# Reading an antibody interface on LL-diaminopimelate aminotransferase

A glutamate projects from a helix of the target, bacterial LL-diaminopimelate aminotransferase, just one turn from an oppositely charged arginine. That helix and the nearby loops face the binder, an antibody Fv. Every structure and binding outcome here is computed, with nothing measured by experiment.

Target sequence: MRATIDYYLENARIIREGLEGAGYKVFGGVNAPYIWLKTPGAMKSWDFFDQLMREAHVVGTPGAGFGAHGEGYFRLTAFATRENTEKAIERIKAGM

Starting antibody: VH: EVQLQQSGAELVKPGASVKLSCKASGYTFTDSHIHWVKQRPGRGLEWIGRIYVKRGYTKYNLKFKSKATLTVDKPSSTAYMQLSSLTSEDSAVYYCARELIGTESGMDYWGQGTTLTVSS VL: QAVVTQESALTTSPGETVTLTCRSSTGAVTTSHYPNWVQEKPRHLFTGLIGGTSNRYPGVPARFSGSLIGNKAALTITGAQTEDEAIYFCALTDNLIDVFGGGTKLTVL

The two are predicted to dock like this:
Amino acid sequence: MRATIDYYLENARIIREGLEGAGYKVFGGVNAPYIWLKTPGAMKSWDFFDQLMREAHVVGTPGAGFGAHGEGYFRLTAFATRENTEKAIERIKAGM
Amino acid sequence: EVQLQQSGAELVKPGASVKLSCKASGYTFTDSHIHWVKQRPGRGLEWIGRIYVKRGYTKYNLKFKSKATLTVDKPSSTAYMQLSSLTSEDSAVYYCARELIGTESGMDYWGQGTTLTVSS
Amino acid sequence: QAVVTQESALTTSPGETVTLTCRSSTGAVTTSHYPNWVQEKPRHLFTGLIGGTSNRYPGVPARFSGSLIGNKAALTITGAQTEDEAIYFCALTDNLIDVFGGGTKLTVL
Repeated sequence: MRATIDYYLENARIIREGLEGAGYKVFGGVNAPYIWLKTPGAMKSWDFFDQLMREAHVVGTPGAGFGAHGEGYFRLTAFATRENTEKAIERIKAGM
Repeated sequence: EVQLQQSGAELVKPGASVKLSCKASGYTFTDSHIHWVKQRPGRGLEWIGRIYVKRGYTKYNLKFKSKATLTVDKPSSTAYMQLSSLTSEDSAVYYCARELIGTESGMDYWGQGTTLTVSS
Repeated sequence: QAVVTQESALTTSPGETVTLTCRSSTGAVTTSHYPNWVQEKPRHLFTGLIGGTSNRYPGVPARFSGSLIGNKAALTITGAQTEDEAIYFCALTDNLIDVFGGGTKLTVL
């Protein structure tokens, strides 16, 4: 259990640092495998969902799915493989 | 005391390249983005791009993507911007500016600027 | 790329309250545009004032405040002082690209 959590927390660090490097304002992902970001500009969280799926092949939870107060936020999880996590971040750095 | 000390003025010929430097002190360099900004008289400020110091990840304004290359040297706490294929349009004052990671902040500390003159 | 627009010049007097605004061509300015404000004084002296809409950096006088007013970001100087005479730039994030406004020259007479 601890080794599995450590694996996912390292995935979370990779995601957090990749998103920070791309310029997103990022929250969490230090002690839990959930990373939150503020969507950029006036982008709705469902529009960000579509963009992220299309451009980085990543599925996350748009903040609007948590109610109207969650609009403008987006949640990612760190439960993918290390390899897929690294690929997703490379796509984010390259295009987004 | 946070300080960004930039390299001195440059006079270069068209077609050449130049590498400008920005030495950071007074804080943990890897906790930041370093931004680069162009200022020409009467044209305000243009954002060139930023570099995430910890991992070297870059983001560029599309206008500058083929002009500027941002790098860092972590041991010396120094950020660099290389400008290539220089023309008279590149004559400007160039600034570096710090943005701390982990806050909803922007460019808080700025360097003193480096004047670049591109002249035949 | 968005165009960010500021008043070109404003005049105030010592002790008065003045508000500078920052508008985006793409629509209403929100906290997700991360408005930030920078002061330029003579001889290219740039100092950050406000980031993330309203977060005043350490050492910045309390008379400077940031907010959203209507569809714009705003910098308010409450009780302007003669040393506040400067050019003030805002920057907004547009698709992870920072865009500066044209700058507001504030004169304090």

Numbering runs sequentially along each chain, not by an antibody scheme. Antibody residues are marked heavy-chain or light-chain, and unmarked residues, such as that glutamate, Glu17, are the target's. Each mutant is compared with the parent, the best design so far.

## CDR-H2 and the Glu17 helix

Heavy-chain Arg55 forms a salt bridge with Glu17 but lies near the like-charged Arg13. Is p.Arg55Tyr expected to enhance or reduce affinity?

It is expected to reduce it greatly. The mutant has no reliable modelled placement, so its contacts are unknown. The attraction to Glu17 probably outweighs any repulsion from Arg13.

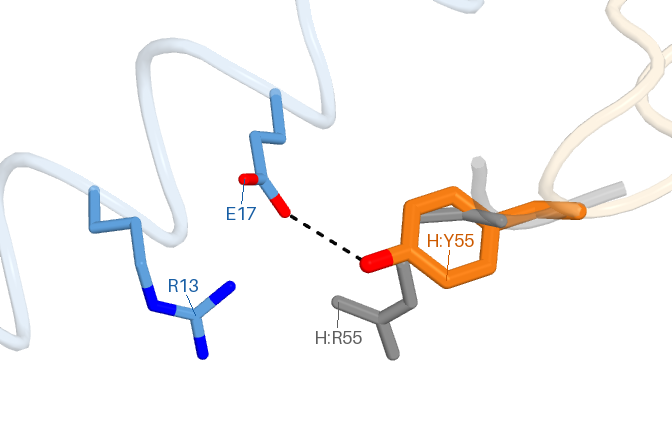
Heavy-chain p.Arg55Tyr beside Arg13 and Glu17, with the old side chain gray, the new one orange and target residues blue. Throughout, dashed lines are the polar contacts of just the one model drawn; only those that persist from model to model count as bonds in the text.

Heavy-chain Arg50 hydrogen-bonds to the backbone of Ala22. If p.Arg50Ile were made, would the antibody lose grip?

Yes, its predicted grip loosens sharply, and no dependable complex emerges. A likely cause is that isoleucine's hydrocarbon side chain cannot donate a hydrogen bond.

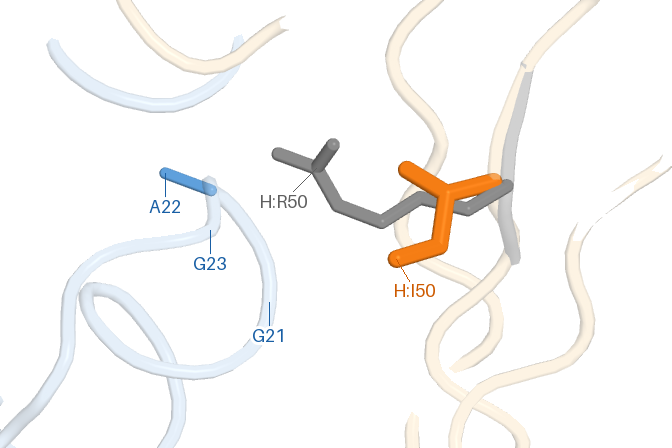
Heavy-chain p.Arg50Ile, laid onto the parent's pose, with Gly21, Ala22 and Gly23.

Heavy-chain Tyr52 lies against Glu17, Glu20 and Gly21 and hydrogen-bonds to Glu20. Is predicted binding enhanced by p.Tyr52Arg?

No, it is greatly diminished, and the antibody's position becomes uncertain. Even beside glutamates, positive charge apparently cannot replace a ring lying over the flat patch that glycine leaves on the helix.

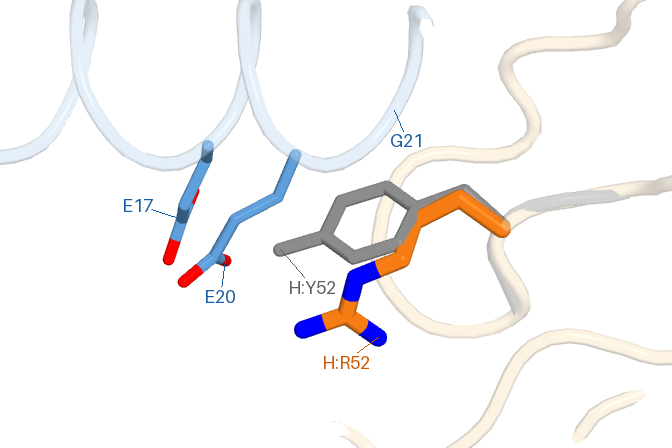
Heavy-chain p.Tyr52Arg, laid onto the parent's pose, with Glu17, Glu20 and Gly21.

Is heavy-chain p.Tyr52Leu, replacing the same helix-facing ring, predicted to give the better binder?

No, it is predicted to be far worse, again without a trustworthy pose. Leucine has neither a flat face nor a hydroxyl, which suggests that hydrophobicity alone is insufficient.

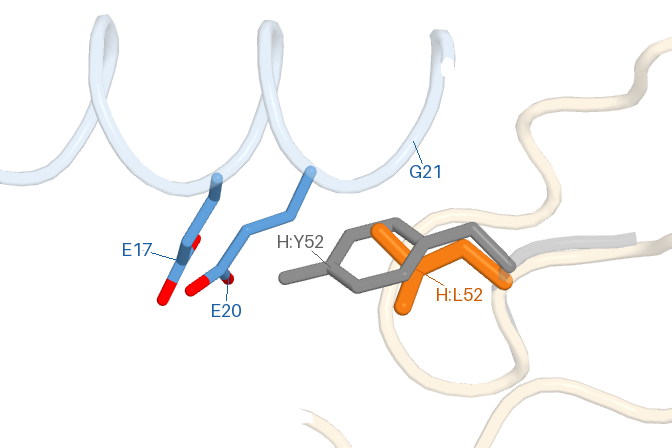
Heavy-chain p.Tyr52Leu with Glu17, Glu20 and Gly21.

Is heavy-chain p.Arg50Thr, replacing the arginine bonded to Ala22, expected to enhance or reduce affinity?

A large reduction is expected, and the binding arrangement is unresolved. Threonine can donate a hydrogen bond but is probably too short to reach the target's backbone.

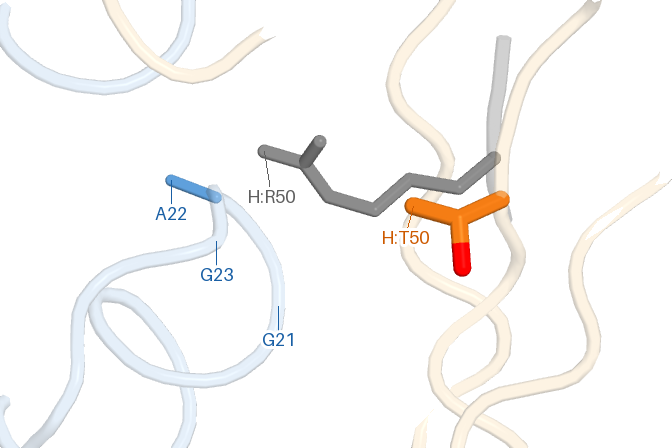
Heavy-chain p.Arg50Thr with Gly21, Ala22 and Gly23.

## CDR-L1 and the Gly41 loop

Light-chain Ser32 hydrogen-bonds to the Thr39 backbone and rests on Gly41, with which it shares a backbone-to-backbone bond. Would p.Ser32Asn loosen the grip?

No, the modelled grip tightens, and this mutant becomes the parent. Asparagine keeps those contacts, meets Lys38 and bonds to the Gly72 backbone. Its longer amide plausibly helps by bridging two loops. Elsewhere, heavy-chain Arg55 and Tyr57 settle against Glu17, while hydrogen bonds disappear from heavy-chain His33 and Tyr52 to Glu20, and from light-chain Thr31 to Lys38.

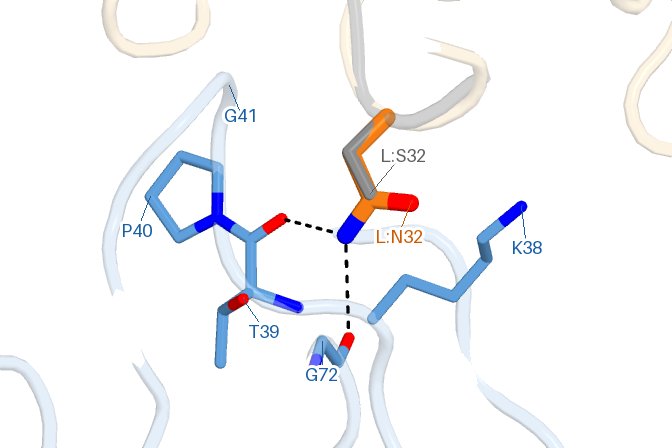
Light-chain p.Ser32Asn with Lys38, Thr39, Pro40, Gly41 and Gly72.

## CDR-H1 and CDR-L3

Heavy-chain Ile34, in CDR-H1, has no lasting contact with the target. Is predicted binding enhanced by p.Ile34Met?

No, it is essentially unaltered, and the parent stays. Methionine also makes no steady contact, so exchanging these hydrophobic residues probably matters little to the interface.

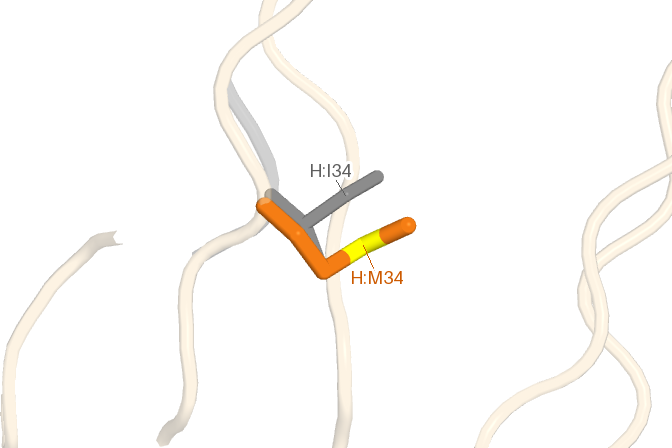
Heavy-chain p.Ile34Met, with no target residue near enough to draw.

Light-chain Asp98, in CDR-L3, likewise lacks a stable target contact. Is the p.Asp98Pro mutant predicted to be the better binder?

Yes, it is predicted better and becomes the parent. Proline does not engage the target either, but heavy-chain His33 and Tyr52 regain their bonds to Glu20, and light-chain Leu96 meets Pro40. Heavy-chain Tyr57 leaves Glu17 and Gly18, and heavy-chain Glu104 loses its salt bridge to Lys38. Proline may stiffen the loop favorably, though the contacts do not establish a cause.

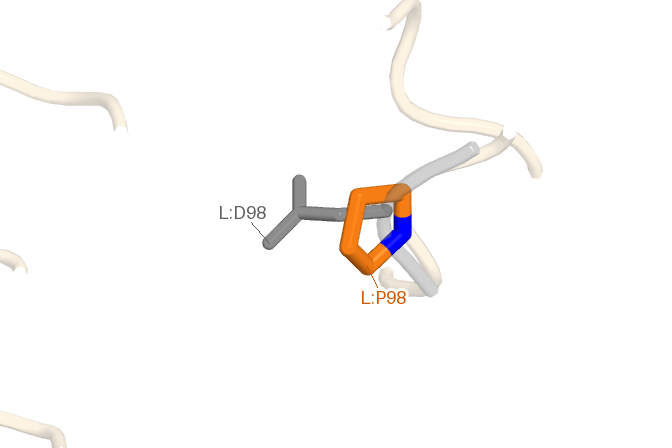
Light-chain p.Asp98Pro, with no target residue near enough to draw.

## CDR-H3 and Lys25

Heavy-chain Glu99 forms a salt bridge with Lys25. Is p.Glu99Asp expected to enhance or reduce affinity?

It is expected to do neither and is not kept. The shorter aspartate only grazes Lys25, while heavy-chain His33 gains contact with Gly21. A close salt bridge here seems dispensable, at least while the negative charge remains.

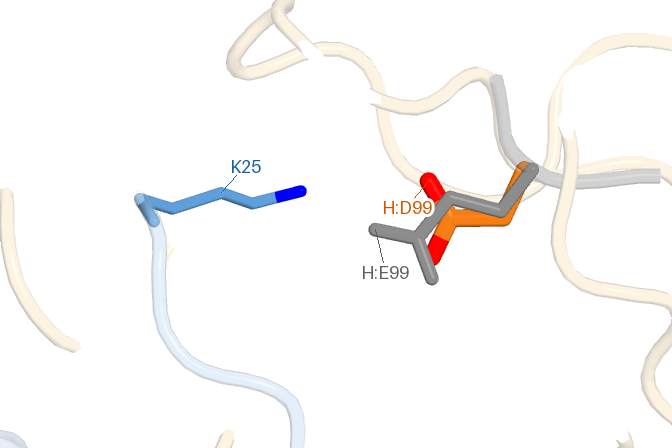
Heavy-chain p.Glu99Asp with Lys25.

Heavy-chain Gly102 has no consistent partner on the target. If p.Gly102Ser were made, would the antibody lose grip?

No, its predicted grip stays about the same, and glycine remains. Serine just brushes Lys25, and heavy-chain Glu104 recovers its bridge to Lys38, apparently with little net benefit.

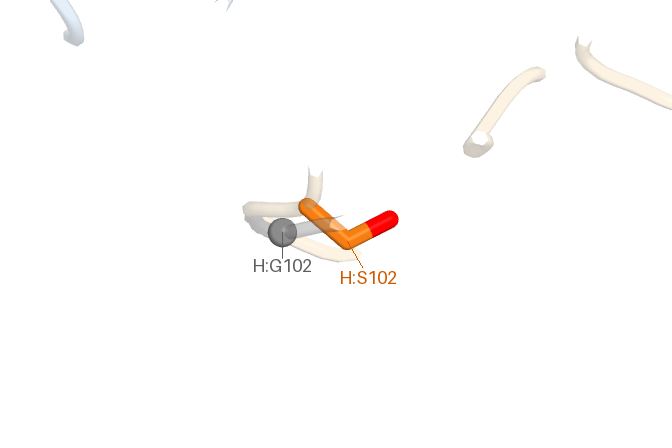
Heavy-chain p.Gly102Ser, with no target residue drawn.

## CDR-H2, the helix and the target's C-terminal end

In the current parent, heavy-chain Arg55 both leans on Glu17 and pairs with its charge. Is predicted binding enhanced by p.Arg55Met?

No, it is diminished. Methionine scarcely reaches Glu17, and heavy-chain Tyr52 and Lys54 stop packing against that residue. Length without charge appears inadequate.

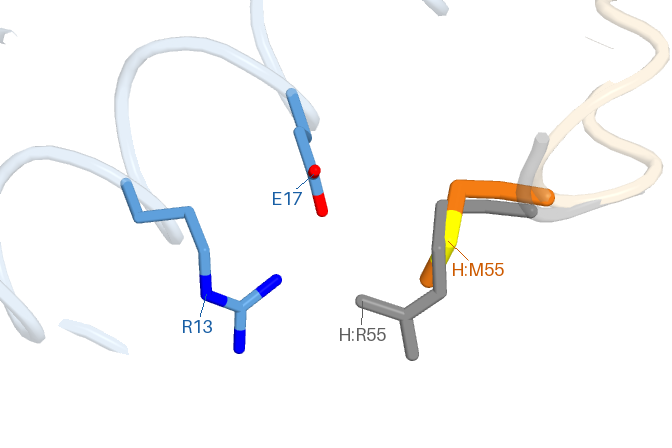
Heavy-chain p.Arg55Met with Arg13 and Glu17.

Is heavy-chain p.Arg55Val, replacing the same partner of Glu17, predicted to give the better binder?

No, it is predicted worse. Valine touches Glu17 but cannot form a salt bridge, and heavy-chain Tyr52 loses its bond to Glu20. Missing charge is the simplest explanation common to tyrosine, methionine and valine.

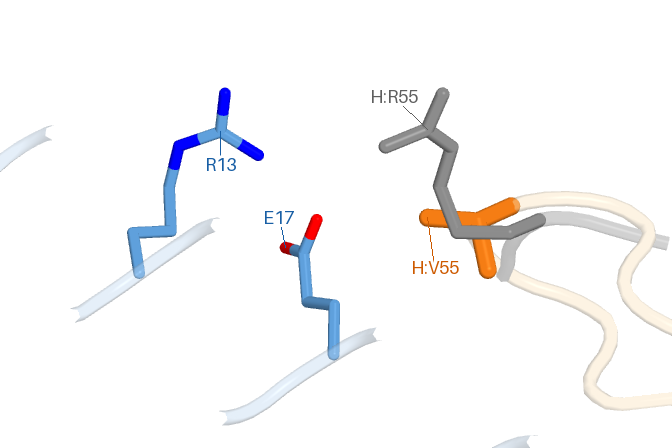
Heavy-chain p.Arg55Val with Arg13 and Glu17.

Heavy-chain Lys59 rests against Met96 and hydrogen-bonds to its backbone. Is p.Lys59Trp expected to enhance or reduce affinity?

It is expected to reduce it. Tryptophan spreads over Ala22, Lys93 and Met96 but makes no hydrogen bond. The broader contact seemingly fails to repay the loss of lysine's charged donor.

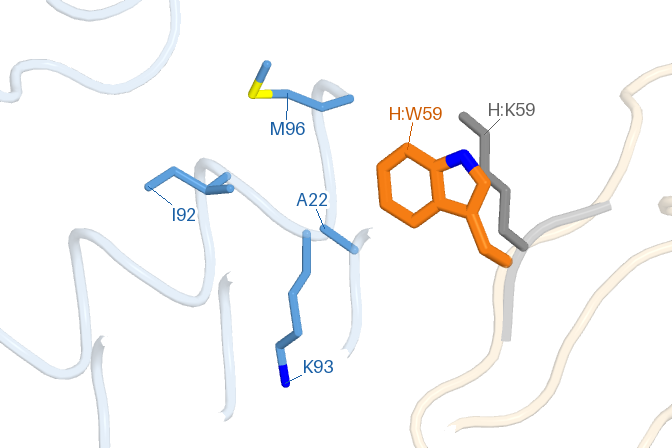
Heavy-chain p.Lys59Trp with Ala22, Ile92, Lys93 and Met96.

Heavy-chain Tyr57 sits against Gly21 and Lys93. Would p.Tyr57Phe loosen the grip?

No, the computed grip is much the same, and the parent stays. Phenylalanine preserves both contacts, suggesting that the ring does the work and the hydroxyl adds little.

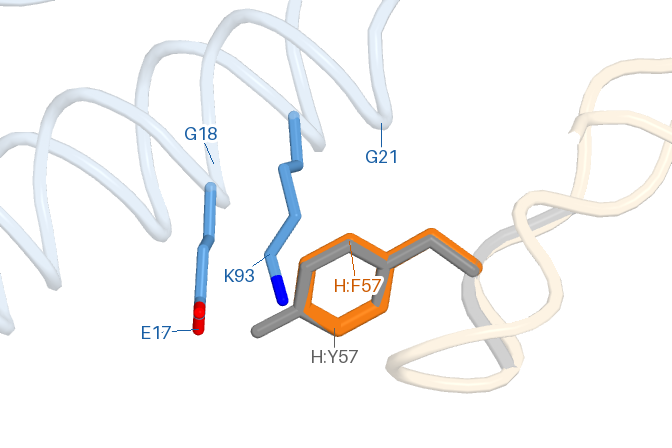
Heavy-chain p.Tyr57Phe with Glu17, Gly18, Gly21 and Lys93.

Heavy-chain Arg50 still bonds to the Ala22 backbone. Is predicted binding enhanced by p.Arg50His?

No, it is essentially unaltered, so arginine stays. Histidine bonds to the Gly21 backbone instead. Neighboring residues pack more against the helix, while heavy-chain Tyr52 and Lys59 lose their hydrogen bonds. A donor that reaches the helix end may be what isoleucine and threonine lack, although those mutants come from an earlier parent.

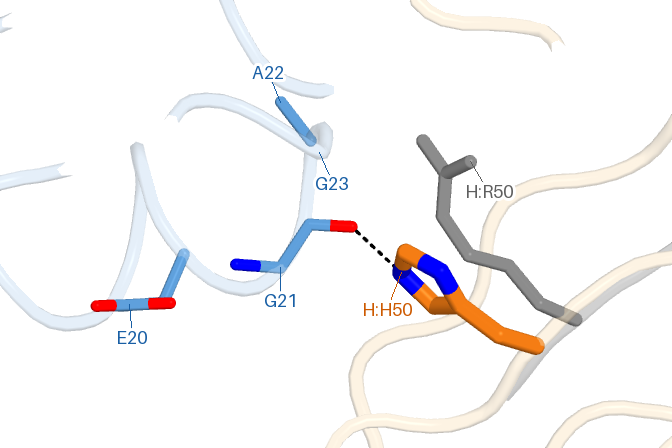
Heavy-chain p.Arg50His with Glu20, Gly21, Ala22 and Gly23.

Heavy-chain Tyr52 still covers Glu17, Glu20 and Gly21 and bonds to Glu20. Is the p.Tyr52His mutant predicted to be the better binder?

No, it is predicted worse. Histidine stays against Glu20 and Gly21 but loses Glu17 and the hydrogen bond, even as CDR-H3 gains links to Lys25 and Lys38. Taken with arginine and leucine, this suggests the site suits tyrosine's combination of ring, reach and hydroxyl.

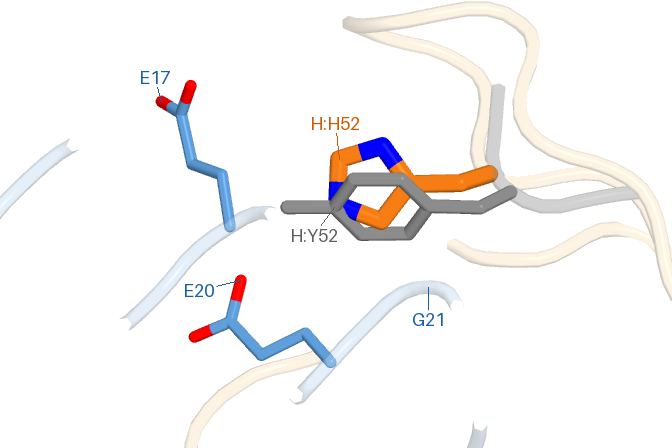
Heavy-chain p.Tyr52His with Glu17, Glu20 and Gly21.

## CDR-L1 at Gly41 and Ala42

Light-chain His33 lies on Gly41 and Ala42. Is p.His33Tyr expected to enhance or reduce affinity?

It is expected to enhance it and is carried forward. Tyrosine touches the same residues, perhaps covering them better with its larger ring. Heavy-chain Glu104 regains its bridge to Lys38, the heavy-chain Ser105 backbone bonds to Lys25, and light-chain Asn32 shifts its packing from Lys38 and Gly41 to Gly72. The same CDR-H3 gains accompany heavy-chain p.Tyr52His, so they do not guarantee improvement.

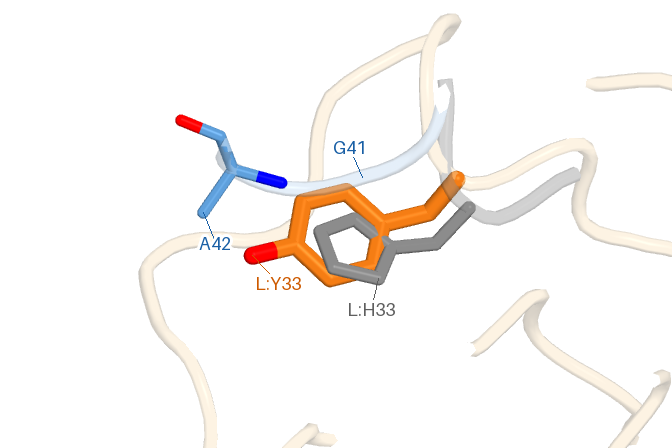
Light-chain p.His33Tyr with Gly41 and Ala42.

## The whole interface

The best design carries light-chain p.Ser32Asn/p.His33Tyr/p.Asp98Pro and an unchanged heavy chain. It is predicted to bind far better than the starting antibody, with a confidently modelled interface.

Final antibody: VH: EVQLQQSGAELVKPGASVKLSCKASGYTFTDSHIHWVKQRPGRGLEWIGRIYVKRGYTKYNLKFKSKATLTVDKPSSTAYMQLSSLTSEDSAVYYCARELIGTESGMDYWGQGTTLTVSS VL: QAVVTQESALTTSPGETVTLTCRSSTGAVTTNYYPNWVQEKPRHLFTGLIGGTSNRYPGVPARFSGSLIGNKAALTITGAQTEDEAIYFCALTDNLIPVFGGGTKLTVL

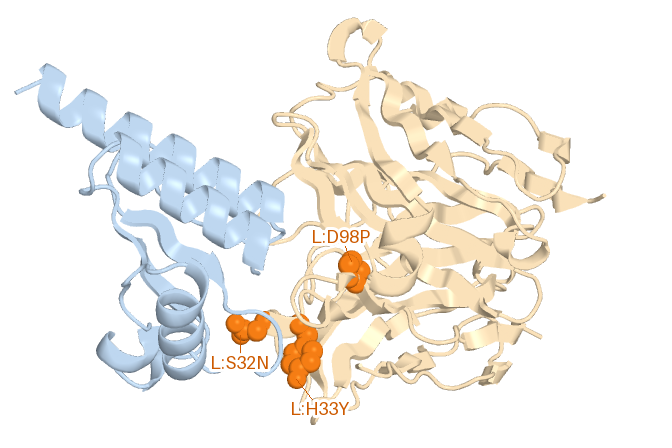
The final complex, with the target pale blue, the antibody pale orange and the side chains that differ from the start as orange spheres.

Along the target's helix, the predictions favor a positive charge at heavy-chain 55 for Glu17, tyrosine at heavy-chain 52 over Glu20 and Gly21, and a donor with enough reach, arginine or histidine, at heavy-chain 50. Tyrosine and phenylalanine serve about equally at heavy-chain 57, while lysine is preferred to tryptophan at heavy-chain 59.

At the Gly41 loop, they favor asparagine at light-chain 32 to bond with the target's backbone and tyrosine at light-chain 33 to cover small residues. Proline at light-chain 98 appears to help indirectly.

The replacements to avoid, by these predictions, are those that neutralize heavy-chain Arg55, put a short or nonpolar side chain at heavy-chain 50, remove heavy-chain Tyr52, or trade the hydrogen bond of heavy-chain Lys59 for bulk.